Mutating a helical minibinder against a TrpR-like protein

The target is a bacterial TrpR-like protein of the YerC/YecD family, possibly a single domain of it: MPHVSKRKLDKLKEEELVHSFNLVLAKISNEKEMQDFLGSLLTITERVMLAKRLAIAILLKEGISQNRISSALNVTQATVSRMQLFLEVRGQGYNIAFKKLISEKILAEFKKYLLKLASYSIRAAGGYVKPEII

The starting design is a minibinder of 63 residues: DNEREYLIEQYEEAMEKANSFSERAIRKARSGEGSKDEIERLADKADYWFDVADEYLEQIRNV

The site centres on a target helix running from Gln77 to Arg90, with Thr76, Ile133 and Ile134 in nearby loops. It mixes nonpolar side chains, such as Ala78, Leu85 and Val89, with the charged Arg82, Glu88 and Arg90. The binder faces it with two helices, and every residue numbered above 63 here belongs to the target.

All structures and outcomes are computational, drawn from prediction rather than from an assay. Each design is made from the best one so far, the incumbent, and compared with it.

S22M+D51E is predicted to destabilize the complex. In the incumbent, Ser22 on the binder's first helix rests against target Leu85, and Asp51 on the second forms a salt bridge with Arg82. Both replacements are longer and might fit poorly, but no reliable pose emerges to show which matters.

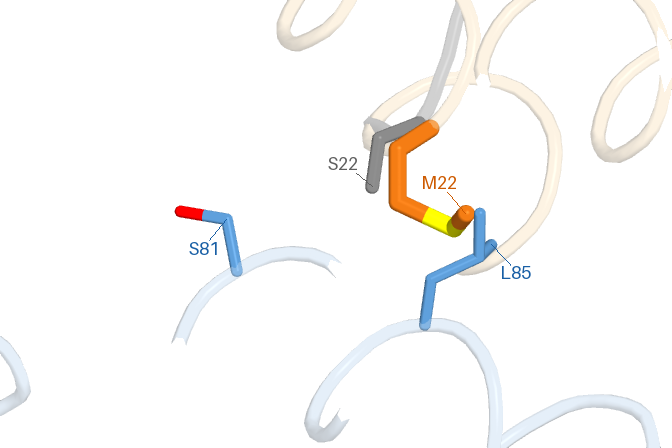
S22M laid onto the earlier pose near Ser81 and Leu85, with the old side chain gray, the new one orange and target residues blue, as in all close-ups. Each close-up shows one of several predicted models, with close polar atoms joined by dashes; the text goes by what most predictions agree on, which may be fewer bonds.

L57V leaves predicted stability about the same. Leu57, late in the second helix, lies against target Thr76, which the shorter valine only grazes. Close packing here seems to contribute little, and the starting design remains the incumbent.

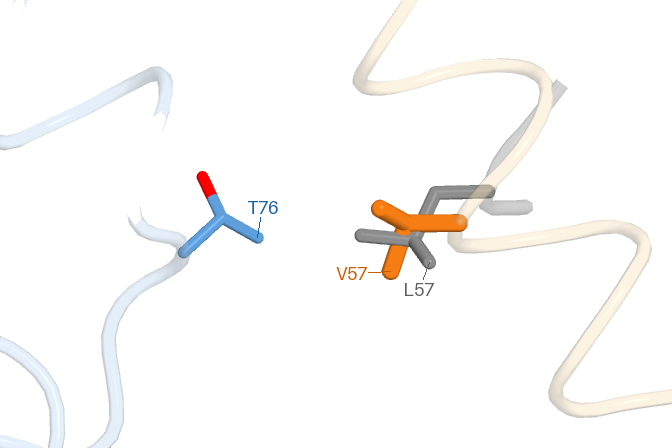
L57V beside target Thr76.

I26K+I39L also makes little predicted difference. Lys26 keeps the isoleucine's contacts with target Leu85 and Glu88, plausibly through the hydrocarbon part of its side chain. Leu39 loosens its contact with Val89, and binder Asp44 loses a salt bridge to Arg90, without an evident net cost.

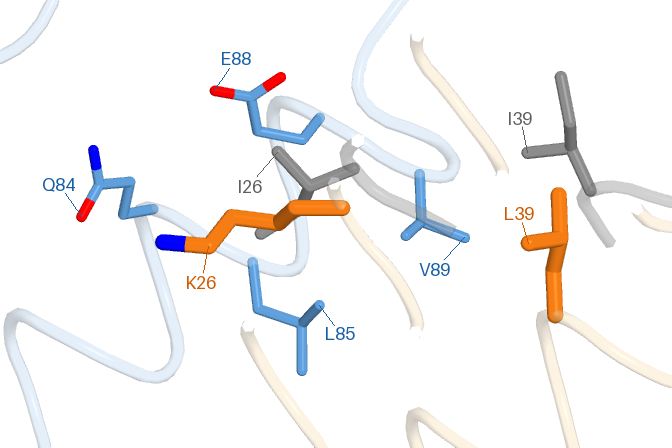
I26K+I39L with target Gln84, Leu85, Glu88 and Val89.

With A25G+I39F, the prediction is a less stable complex. Ala25 only brushes target Leu85 and Val89, while Ile39 sits against Val89. Glycine could weaken the first helix, or phenylalanine could crowd the second, but the pose is too uncertain to tell.

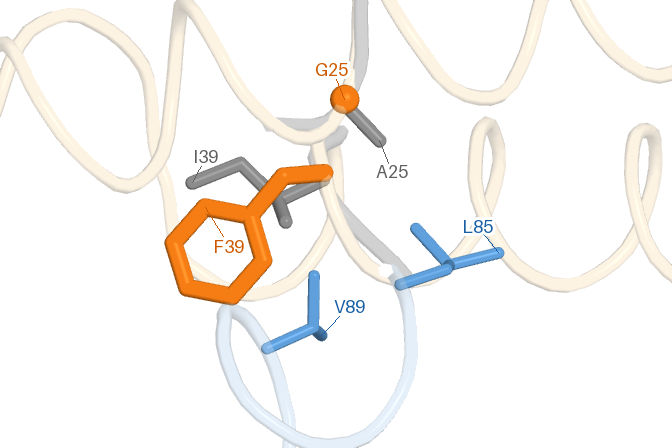
A25G+I39F laid onto the earlier pose near target Leu85 and Val89.

A29V is predicted to be roughly neutral. Ala29, on the first helix, lies just within reach of target Glu88 and Val89. The valine design has no dependable pose, so whether the extra bulk finds a contact is unclear. The mutation is not kept.

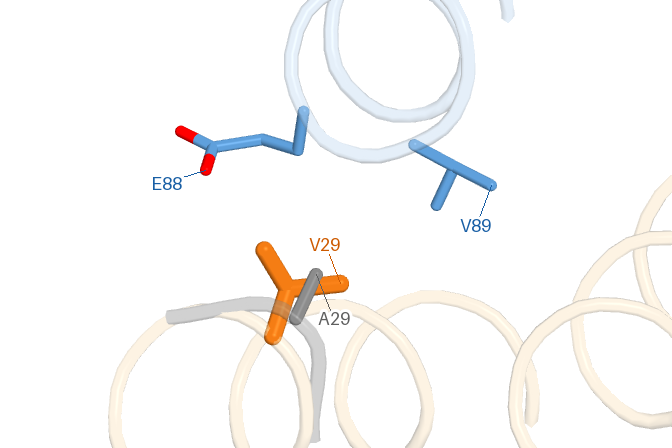
A29V near target Glu88 and Val89.

D47H+F50Q+D54W destabilizes the modelled complex. These second-helix positions surround target Arg82. Asp47 and Asp54 form salt bridges with it, and Phe50 lies across Ala78, Ser81 and Arg82. Asp47 also pairs with Arg90, and Asp54 hydrogen bonds to Thr76. Negative charge and a broad nonpolar surface are removed together, and the unresolved pose cannot separate their effects.

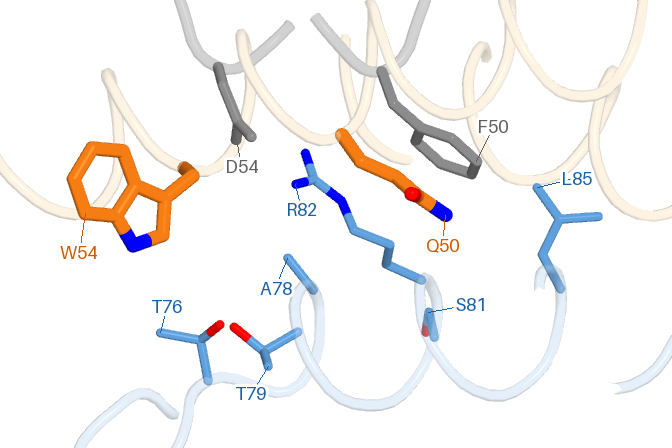
F50Q and D54W with target Thr76, Ala78, Thr79, Ser81, Arg82 and Leu85.

S22Y+I26N is predicted to destabilize the complex as well. Both first-helix positions contact target Leu85 in the incumbent. Tyrosine may be too large in place of serine, and asparagine offers a polar amide where isoleucine offered hydrocarbon. These remain guesses, since the design cannot be placed reliably.

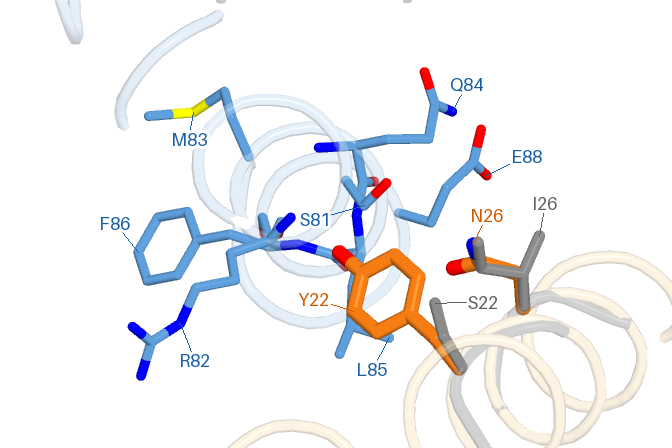
S22Y+I26N laid onto the earlier pose beside target Ser81 through Phe86 and Glu88.

For S22Y+E40W, predicted stability again falls. The pose is uncertain, but tryptophan cannot reproduce the salt bridge from Glu40 to target Arg90. Every design with a larger residue at binder position 22 has now fared worse, which suggests limited room beside Leu85, although each carries another mutation.

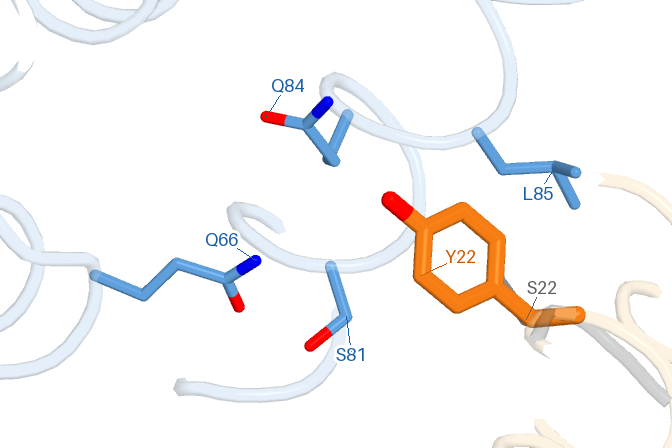
S22Y laid onto the earlier pose with target Gln66, Ser81, Gln84 and Leu85.

E40D is predicted to stabilize the complex and becomes the incumbent. Aspartate keeps the salt bridge to target Arg90 with a side chain one carbon shorter. Nearby, binder Asp47 now leans on Arg82 without its earlier salt bridges. A small shift in fit may be involved, but the contacts do not explain the gain.

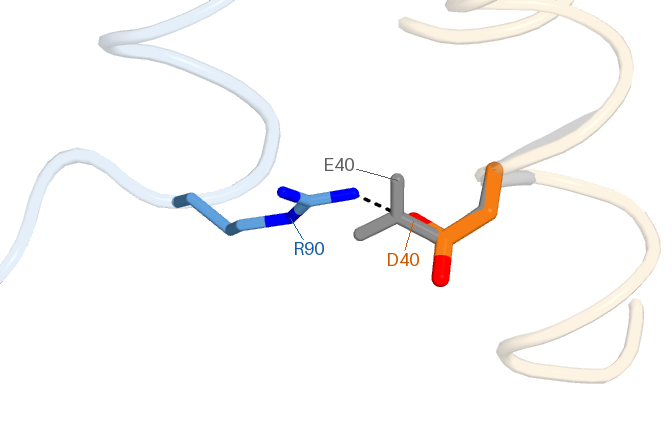
E40D beside target Arg90, with the old binder laid onto the new pose.

D54Q lowers the predicted stability. Asp54 nestles against target Thr76, hydrogen bonds to it and pairs with Arg82. Glutamine can still form hydrogen bonds, but it is longer and uncharged. Although the new pose is unreliable, this lone mutation suggests that the site prefers a short, acidic side chain.

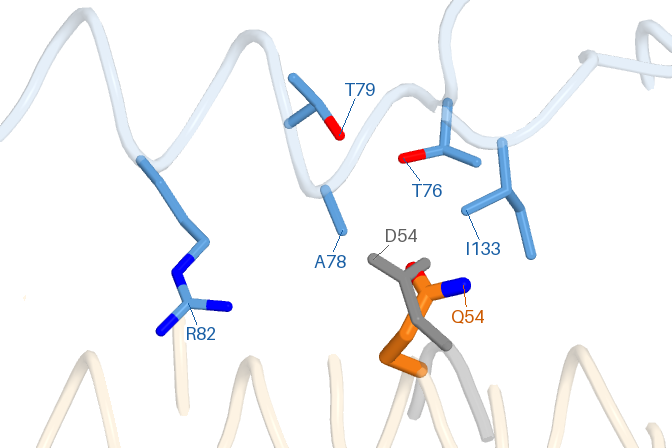
D54Q among target Thr76, Ala78, Thr79, Arg82 and Ile133.

D47Y+L57V is predicted to stabilize the complex strongly, and both mutations join Asp40 in the incumbent. Where Asp47 touches only target Arg82, the tyrosine extends to Leu85 as well. Val57 keeps Thr76 but gives up Ile133. Binder Asp54 gains a hydrogen bond to Thr79, while Ser22 slips away from Leu85. Since L57V was neutral earlier, the ring's added packing is a plausible source of the gain, though D47Y is never tested alone.

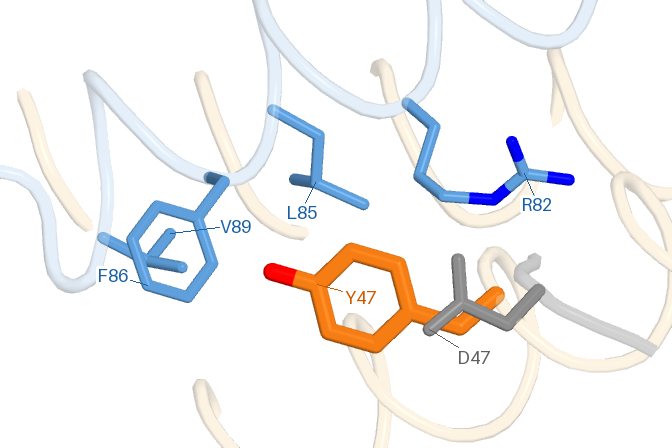
D47Y with target Arg82, Leu85, Phe86 and Val89.

I26K+Y47V has little effect on predicted stability, so the incumbent stays. Val47 hardly reaches target Arg82 and Leu85, and binder Asp54 loses its bond to Thr79. However, Lys26 holds the contacts with Leu85 and Glu88, Ser22 returns to Leu85, and Ala29 meets Val89. Those gains may offset the losses, and they caution against treating the ring as indispensable.

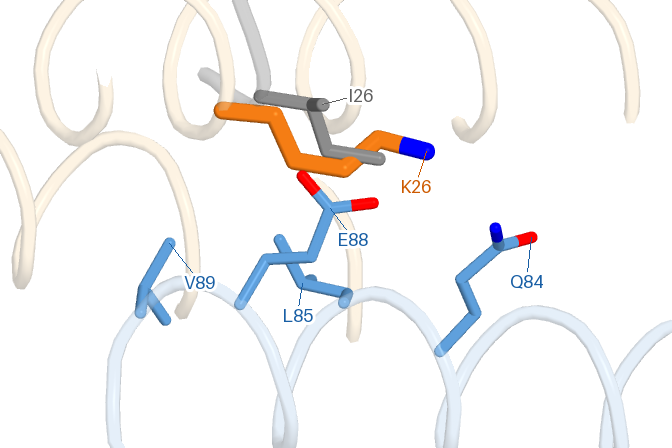
I26K with target Gln84, Leu85, Glu88 and Val89.

A strong destabilization is predicted for R30N+D54S. Asn30, on the first helix, cannot maintain the arginine's salt bridge to target Glu88. Ser54 gives up the hydrogen bonds to Thr76 and Thr79 and the salt bridge to Arg82. Binder Ser22 regains Leu85, but this apparently cannot make up for polar losses at opposite ends of the site.

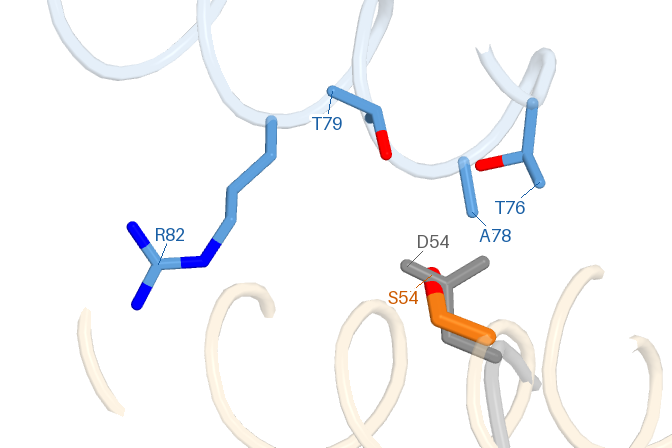
D54S with target Thr76, Ala78, Thr79 and Arg82.

R4H+I39F is predicted to destabilize the complex sharply. Arg4, near the binder's N-terminus, makes only glancing contact with target Glu132, whereas Ile39 lies against Val89. No trustworthy pose is found. Both designs containing Phe39 fare worse, hinting that the ring is too bulky, though neither isolates it.

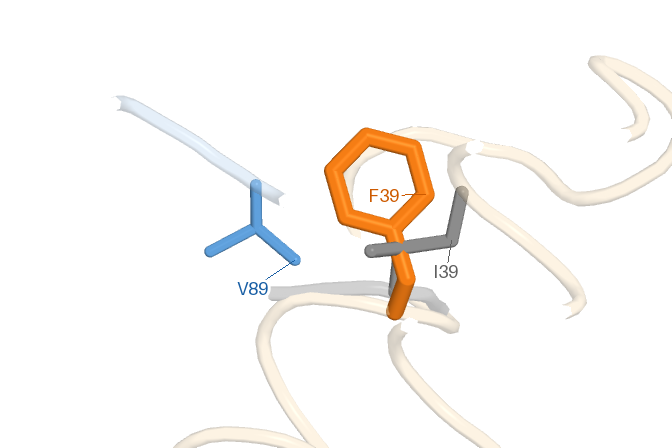
I39F beside target Val89.

I8F+D40S+D44L yields a complex predicted to be less stable. None of the new side chains holds a lasting contact with the target. Ile8 and Asp44 were only marginally near Ile133 and Arg90, respectively, but Asp40 had a salt bridge to Arg90. Losing it, along with the bond from binder Asp54 to Thr79, could account for the decline.

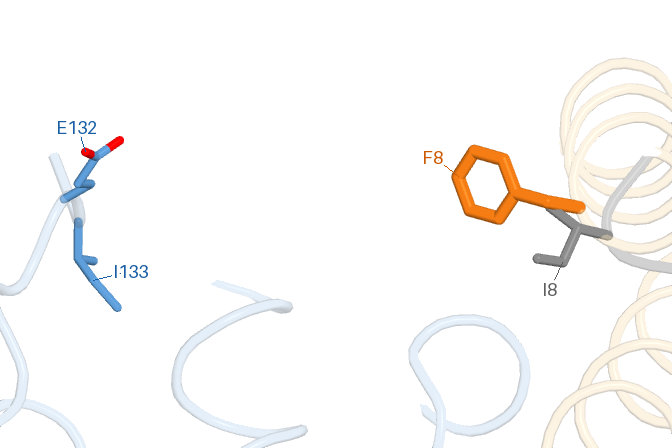
I8F near target Glu132 and Ile133.

K36R+D40E+A46G stabilizes the predicted complex and replaces the incumbent. Lys36, early in the second helix, had no persistent target contact. Arg36 hydrogen bonds to the backbone of target Val89, despite coming close to the like-charged Arg90. The restored Glu40 keeps the salt bridge to Arg90 and may ease that repulsion. Gly46, like the alanine, only skims Leu85, while binder Ser22 gains Leu85 and Ala43 gains Val89. The credit cannot be divided, but aspartate at position 40 is evidently not required.

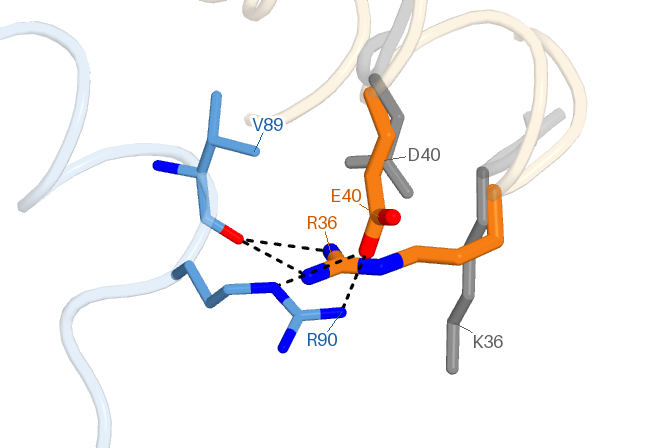
K36R and D40E with target Val89 and Arg90.

Predicted stability is essentially unchanged by E12Q. Neither glutamate nor glutamine at this first-helix position stays in contact with the target, which fits the lack of response to removing the charge. The incumbent keeps Glu12.

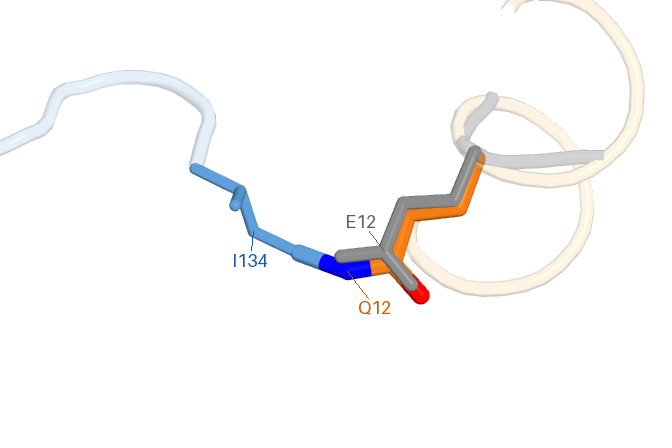
E12Q with target Ile134.

I26D+Y47W is predicted to destabilize the complex substantially. Ile26 covers target Leu85 and Glu88, so aspartate would put a negative charge beside both a nonpolar residue and another acid. Tyr47 now lies against Arg82, Leu85 and Phe86, where tryptophan may not fit. With no convincing pose, either explanation remains possible.

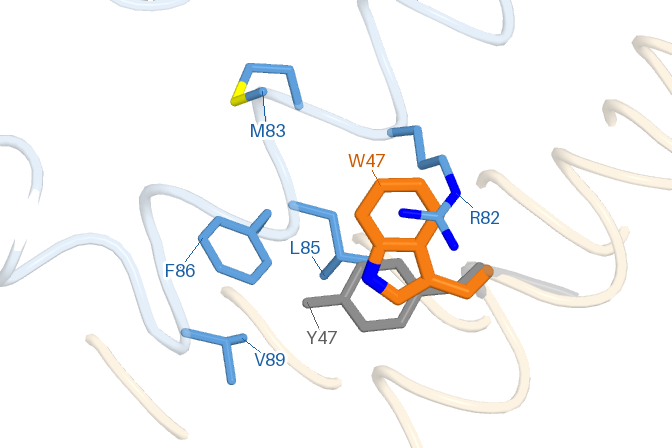
Y47W laid onto the earlier pose with target Arg82, Met83, Leu85, Phe86 and Val89.

I26L+E40K+D51Y brings a large predicted destabilization. Leu26 preserves the contacts with target Leu85 and Glu88, but Lys40 reverses the charge facing Arg90 and loses the salt bridge. Tyr51 trades its predecessor's salt bridge with Arg82 for a hydrogen bond and packing. Binder Tyr47 loses contact with Arg82, while Asp54 regains a salt bridge to it. Removing acids from beside the target's arginines is a likely cause.

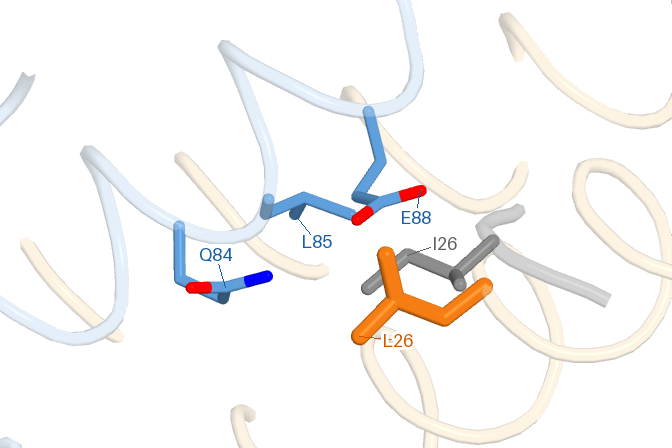
I26L with target Gln84, Leu85 and Glu88.

The best design overall is the one produced by K36R+D40E+A46G: DNEREYLIEQYEEAMEKANSFSERAIRKARSGEGSRDEIERLADKGYYWFDVADEYVEQIRNV

It differs from the start by K36R+A46G+D47Y+L57V, since position 40 has returned to glutamate. Its interface is modelled with confidence, and its complex is predicted to be far more stable than the starting one. At one end of that interface, binder Met15 contacts target Ala78 and Arg61 contacts Ile134.

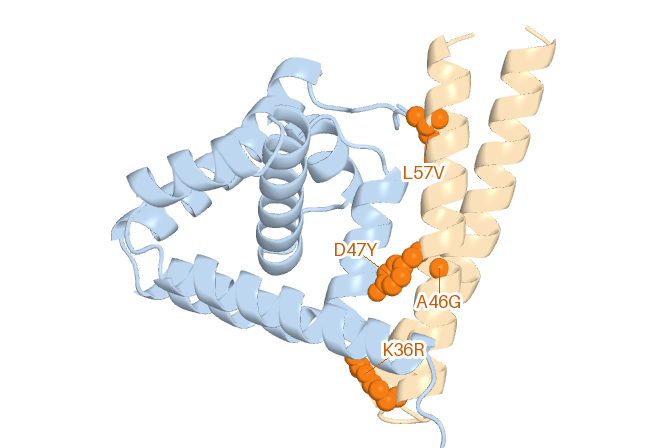
The final complex, with the target pale blue, the binder pale orange and the side chains that differ from the start as orange spheres.

For this target, the predictions favor a nonpolar centre bordered by complementary charges. Binder Ile26, Ile39, Ala43, Tyr47 and Phe50 cover the target helix from Ala78 to Val89. Tyrosine suits position 47, although valine is tolerated alongside Lys26. Position 26 appears to need hydrocarbon to lay against Leu85, which lysine can also supply, and position 57 accepts leucine or valine.

Around that centre, the favored designs have aspartate at 54 by target Thr76 and Thr79, aspartate at 51 facing Arg82, either acid at 40 facing Arg90, arginine at 30 facing Glu88, and arginine at 36 reaching the backbone of Val89. The clearest thing to avoid is replacing Asp54, which is predicted to cost stability even as a single mutation. The predictions also disfavor losing the acid at 40, large residues at 22, phenylalanine at 39 and short polar residues at 26, though all of these lessons come from combined mutations.